# Nanobody recognition of a DUF3617 protein

The target is a DUF3617 domain-containing protein from Alphaproteobacteria.

Target sequence: MFNMSRSTGLYFLLSCGGLLLTSQAHAFDLNGAWATGADQCSKIFVKKGDKISFAQFSEEFGRGFVVDGNDVRGKTERCTITSRKETGDTIDFQAACASEIMATSTNLRLKILDANSVSRIFTDPAFAGMELTFYRCSM

Starting nanobody, numbered sequentially rather than by an antibody scheme: EVQLVESGGGLVQPGRSLTLSCAASGFIIEFVMMGWYRQAPGKQRELVAAILLGVTYYADSVKGRFTISRDNAKNSIYLQMNSLRPEDTALYYCAAALGIYYYIYWGQGTQVTVSS

Predicted complex (target, then binder):
Amino acid sequence: MFNMSRSTGLYFLLSCGGLLLTSQAHAFDLNGAWATGADQCSKIFVKKGDKISFAQFSEEFGRGFVVDGNDVRGKTERCTITSRKETGDTIDFQAACASEIMATSTNLRLKILDANSVSRIFTDPAFAGMELTFYRCSM
Amino acid sequence: EVQLVESGGGLVQPGRSLTLSCAASGFIIEFVMMGWYRQAPGKQRELVAAILLGVTYYADSVKGRFTISRDNAKNSIYLQMNSLRPEDTALYYCAAALGIYYYIYWGQGTQVTVSS
């Protein structure tokens, strides 16, 4: 009377240890309009055809920005992204920004919260530790 | 254009209270990061309190004694300073971080002196 079950039992012990390796295959897509509240989008932005611009009194309802490739537009300022580095849930940009009154180079930091929301991380020592959440607009 | 005007400073005794005000013009403050900074003689300017929407931040040295608030209708922020100490003596500045590149606008400051 020999234990034929001993050899079959050993093969099943090796099937339980799946190592899940997750990789981020794609850069997070920032294209589109973003606002401080998803319910503010139609009050902050106006779309004509495929062009998104700021409504005349948008600042009464919230803040926002529009991303188109390397172009990032606020209401009164524009940035061109000169480098982008995505590390985990964080995106670090270098950007050349300008308004009517100044031009500067700066670092911008975003934290990805989910597919439709990011948090602007303030890295300037004056406001370090503060964050501002932006929500993707359906435009 | 963008202006920040502080008021409410003065000479007070230790343990008393003061309220600082900062009236902003040239922009709407509701969705702007606003803050109070202070600079004592011979020291670096330091953040005291900040407000953005419903989120507030306080330096450890003022927690529980100072309160930042915002009045959107008056386009102003306030700093309620309770239980004042001599080490709170400083020039207090209002600050606003505008735009997508964090340009900081500063007021001229209001002096707070806590002394017997």

All structures and effects on binding described here come from computational prediction, not laboratory measurement.

## The three binding loops

The first design, p.Leu52Asn, leaves predicted affinity about the same, so the starting nanobody remains the reference, the best design so far and the basis for the next. In CDR2, Leu52 rests against target Leu132, whereas asparagine hydrogen-bonds to the backbone of target Glu131. The backbone of binder Ile28 also gains a bond to target Arg63. The polar gains may offset the lost hydrophobic contact.

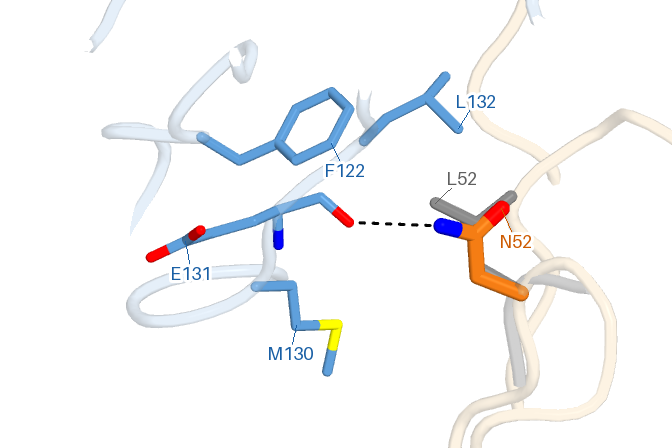
The p.Leu52Asn site, with the old side chain in gray, the new in orange, and target residues including Glu131 and Leu132 in blue. These views use one predicted model apiece and draw its polar contacts as dashes; only those that persist from model to model count as bonds in the text.

The combination p.Ile28Val + p.Ile100Gln + p.Tyr101Arg is predicted to impair binding. In the reference, Ile28 meets target Glu60, Ile100 meets target Glu77 and Cys79, and Tyr101 covers a target patch including Cys97, Met102 and Thr106. Smaller or more polar residues may cover these surfaces poorly, but the variant cannot be placed reliably and no single mutation can be blamed.

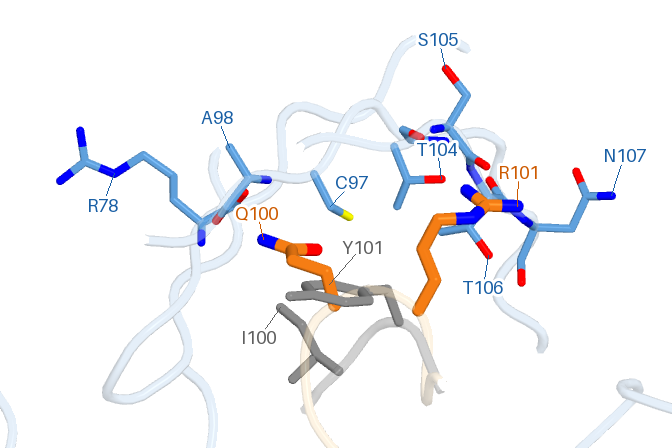
Mutations p.Ile100Gln + p.Tyr101Arg, overlaid on the reference pose near target Cys97, Thr104 and Thr106.

With p.Ile28Thr + p.Phe31Leu + p.Val32Leu, predicted affinity is far lower. This CDR1 design removes the ring that lies against target Phe61, Gly62 and Arg63, shortens Ile28 and enlarges the marginally contacting Val32. Lost packing is a plausible cause, although no dependable complex is available to confirm it.

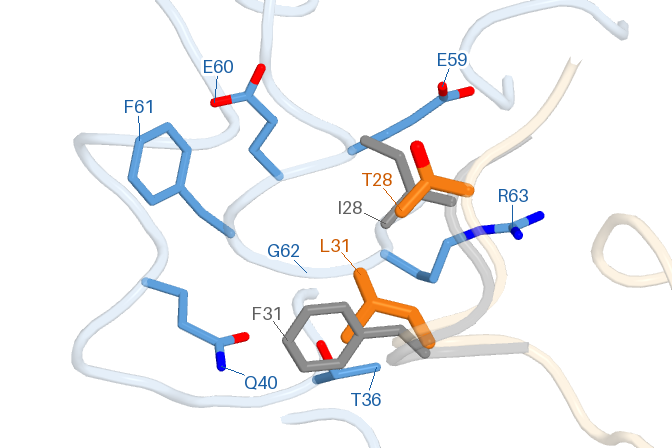
Mutations p.Ile28Thr + p.Phe31Leu, superimposed on the reference pose beside target Glu60, Phe61 and Arg63.

The CDR3 mutation p.Ile100Phe is computed to be neutral and is not kept. The ring reaches target Phe65, Val72 and Leu108, and binder Leu47 gains contact with target Ala126. Both isoleucine and phenylalanine hydrogen-bond through their backbone to target Glu77 and Arg120, suggesting that either hydrophobic side chain supports the same anchor.

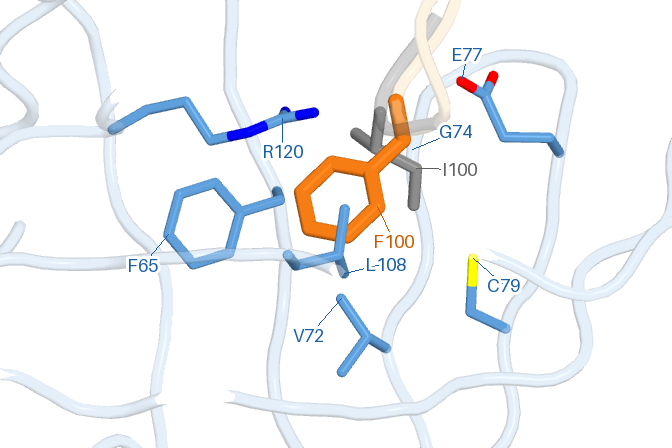
The p.Ile100Phe site among target Phe65, Val72, Glu77, Leu108 and Arg120.

## CDR2 and its neighbors

Predicted affinity is much lower for p.Ile51Phe. Binder Ile51 only grazes target Met130, so its contacts do not explain the loss, and the variant has no trustworthy bound structure. This position usually faces a nanobody's core, where a ring might distort CDR2.

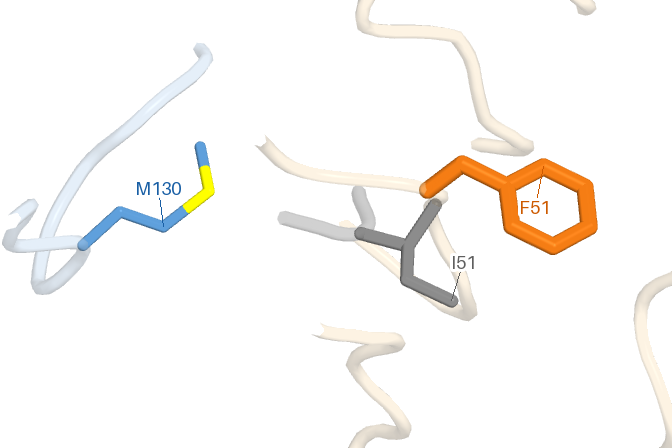
The p.Ile51Phe site next to target Met130.

The design p.Leu53Tyr + p.Tyr101Pro + p.Tyr102Met is computed to be unfavorable. It replaces the broadly contacting Tyr101, along with Tyr102, which leans on target Phe122, and the peripheral Leu53. The new contacts are uncertain. Proline could constrain the CDR3 backbone, but its effect is not isolated.

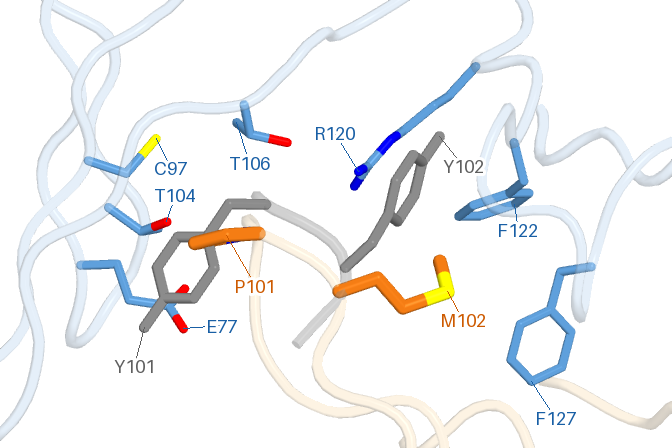
Mutations p.Tyr101Pro + p.Tyr102Met with target Glu77, Cys97, Thr106 and Phe122.

On its own, p.Leu53Trp is predicted to impair binding. Leucine merely brushes target Leu132, and the tryptophan variant finds no convincing placement. Together with the preceding tyrosine design, this suggests that large aromatics fit poorly here.

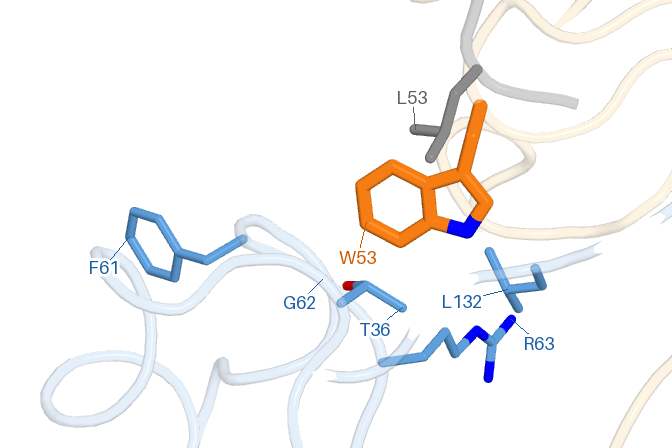
The p.Leu53Trp site near target Thr36, Phe61 and Leu132.

One position earlier, p.Leu52Trp gives lower predicted affinity. Leucine's contact with target Leu132 gives way to an unresolved binding geometry. Since asparagine is tolerated, bulk seems a likelier problem than polarity. The starting nanobody is still the reference.

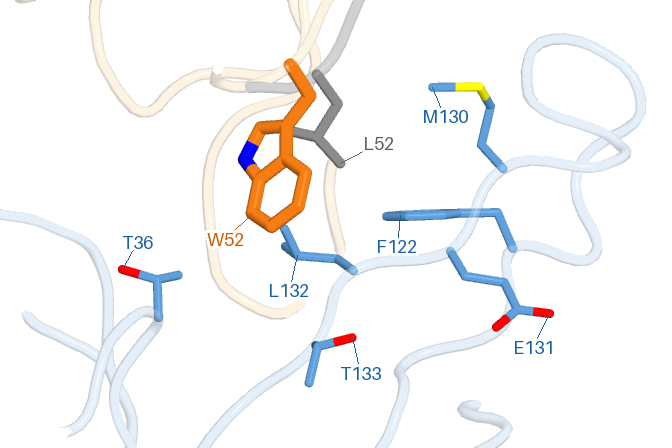
The p.Leu52Trp site with target Phe122, Met130, Glu131 and Leu132.

The mutation p.Tyr57Asn is predicted to improve binding greatly, and this design becomes the reference. Tyrosine lies against target Met130. Asparagine keeps that contact, touches target Ala126 and hydrogen-bonds to the backbone of target Ala126 and Ala128. A short amide probably suits the exposed main chain of this loop better than a long aromatic does.

Contacts shift elsewhere too. Binder Ile28 gains a main-chain hydrogen bond with target Glu59 and contact with target Phe61, binder Phe31 trades target Phe61 for Thr36, and framework Tyr37 releases target Ala126. The benefit may therefore include a resettling of the whole nanobody.

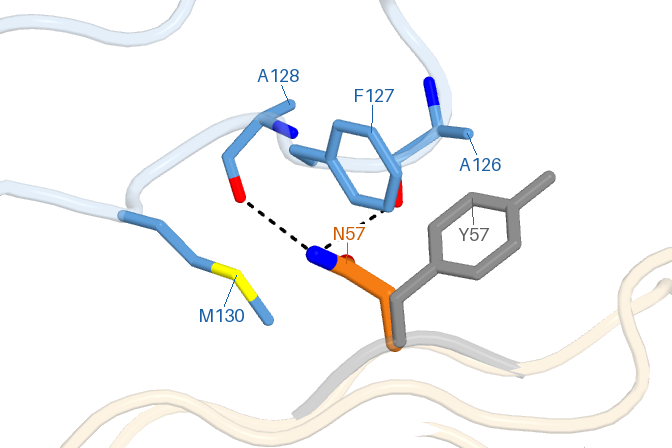
The p.Tyr57Asn site beside target Ala126, Phe127, Ala128 and Met130, with the old binder overlaid on the new pose.

## CDR1 and the surfaces it faces

Predicted affinity is higher with p.Phe31Tyr, which joins Asn57 in the reference. The ring still contacts target Thr36 and Leu132, while the added hydroxyl hydrogen-bonds to target Gln40. Gaining a polar partner without sacrificing packing plausibly explains the advantage in this background.

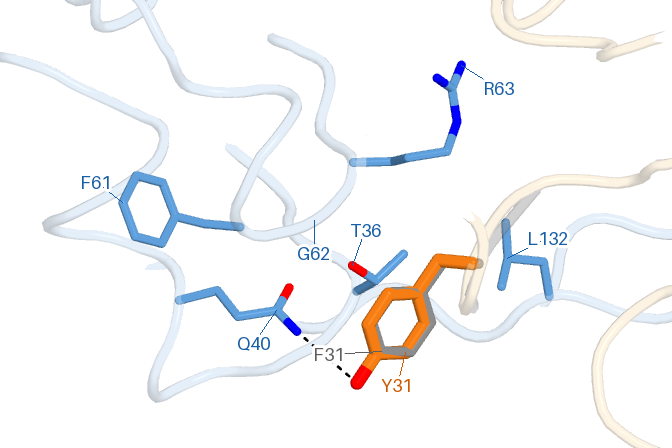
The p.Phe31Tyr site with target Thr36, Gln40 and Leu132.

The isomeric exchange p.Ile28Leu is computed to be unfavorable and is dropped. Both residues lie against target Glu60 and Phe61 and share a main-chain hydrogen bond with target Glu59. The contacts do not explain the difference, though isoleucine's branching near the backbone may matter.

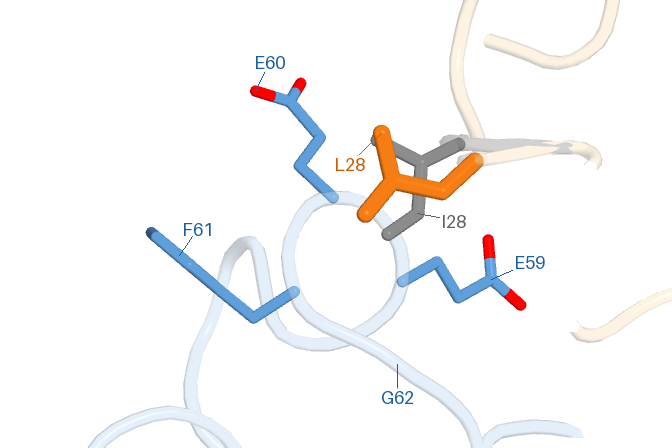
The p.Ile28Leu site alongside target Glu59, Glu60 and Phe61.

For p.Met33Pro, predicted binding is essentially unchanged, and the reference stands. Proline retains methionine's contacts with target Phe122 and Phe127 but does not reach Met130. Nearby, binder Leu47 moves from target Phe127 to Ala126, binder Ala97 gains Phe127, and binder Asn57 loses its packing against Ala126. A compact nonpolar residue appears sufficient beside the target's aromatic pair.

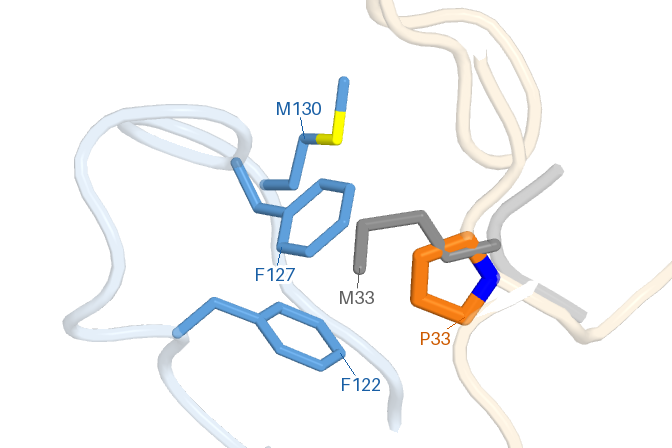
The p.Met33Pro site facing target Phe122, Phe127 and Met130.

## CDR3 and the interface rim

The design p.Tyr31Phe + p.Val55Lys + p.Tyr101Ser is computed to be neutral and is not adopted. The bond to target Gln40 disappears, and Lys55 gives up most of valine's contact with target Gly129 and Met130. Ser101, however, stays against target Cys97 and Thr106 and hydrogen-bonds to target Glu77 through both backbone and hydroxyl. Binder Tyr102 also meets target Arg120. Gains in CDR3 may cancel the other losses.

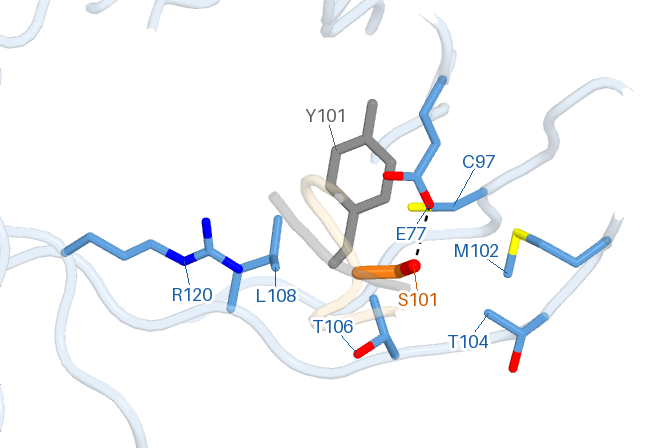
The p.Tyr101Ser site with target Glu77, Cys97 and Thr106.

Predicted affinity hardly moves with p.Gly26Pro + p.Leu53Val + p.Tyr105Arg, leaving the reference in place. Pro26 settles against target Glu59, Val53 remains as peripheral as leucine, and Arg105 loses tyrosine's glancing contact with target Thr76. Binder Tyr31 and Gly99 gain interactions with target Gly62 and Arg63 respectively, while binder Tyr103 leaves target Ile101. These rim positions seem tolerant of such substitutions.

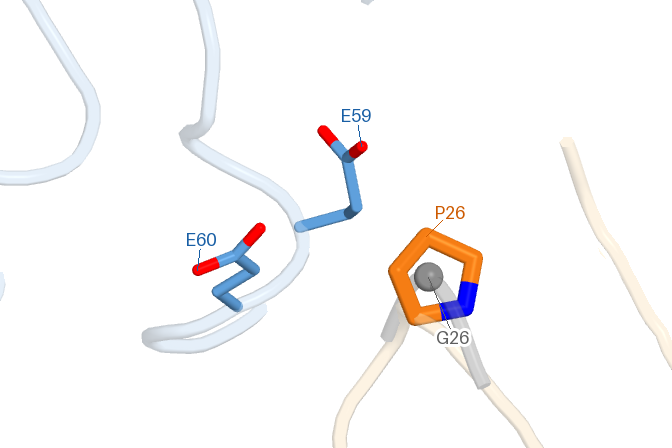
The p.Gly26Pro site beside target Glu59 and Glu60.

Combining p.Met33Pro + p.Tyr101Ser + p.Tyr102Ala is computed to be favorable, and all three mutations enter the reference. Pro33 again sits against target Phe122 and Phe127. Ser101 adds hydrogen bonds to target Glu77 and, through its backbone, to target Thr106. Ala102 lightly touches target Arg120 and Phe122, replacing a tyrosine that by now has no consistent partner.

Elsewhere, binder Ile28 switches its backbone bond from target Glu59 to Arg63, amid other packing shifts. Smaller side chains may let CDR3 sit closer against the target's strands. Although Pro33 alone is neutral, neither CDR3 mutation is tested alone, so the gain belongs to the combination.

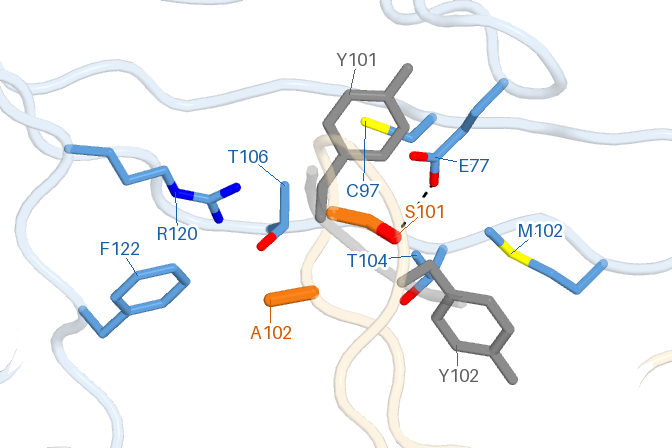
Mutations p.Tyr101Ser + p.Tyr102Ala among target Glu77, Thr106, Arg120 and Phe122.

The design p.Tyr31Phe + p.Val55Lys + p.Tyr103Arg is predicted to leave binding much as it is, and is not retained. Phe31 preserves the ring contacts without the bond to target Gln40, Lys55 only skims target Met130, and Arg103 takes over tyrosine's contact with target Met102. Binder Ile28 gains a backbone bond to target Glu59, while binder Tyr105 loses target Ile101. The Gln40 bond thus appears dispensable or compensated here.

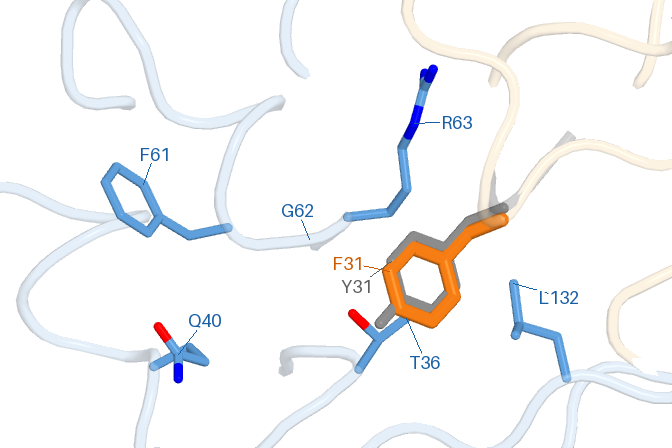
The p.Tyr31Phe site near target Thr36, Gln40, Arg63 and Leu132.

## The interface as a whole

The best design overall carries p.Phe31Tyr + p.Met33Pro + p.Tyr57Asn + p.Tyr101Ser + p.Tyr102Ala. Its predicted affinity is far higher than the starting nanobody's, and its interface is modelled with confidence.

Final sequence: EVQLVESGGGLVQPGRSLTLSCAASGFIIEYVPMGWYRQAPGKQRELVAAILLGVTNYADSVKGRFTISRDNAKNSIYLQMNSLRPEDTALYYCAAALGISAYIYWGQGTQVTVSS

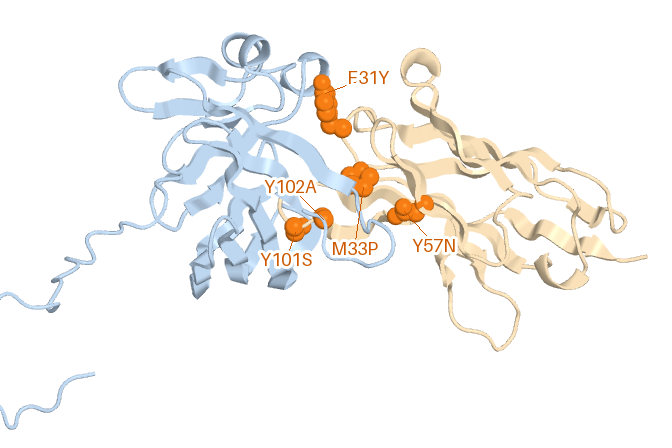
The final complex, with the target in pale blue, the binder in pale orange and side chains that differ from the start as orange spheres.

The predictions favor short polar side chains where the target offers hydrogen-bond partners. The clearest case is binder Asn57, facing the backbone of target Ala126 and Ala128. Binder Ser101, facing target Glu77, is favored in company with Ala102 and Pro33.

Around these, the predictions favor isoleucine at binder position 28 and an aromatic at 31, with tyrosine preferred in the direct comparison. Position 33 accepts methionine or proline against target Phe122 and Phe127. Position 100 accepts isoleucine or phenylalanine, with its backbone bonded to target Glu77 and Arg120.

They disfavor large aromatics at binder positions 51 to 53, and leucine at 28. Arginine or proline at 101 and glutamine at 100 also warrant caution, although they are seen only within unfavorable combinations.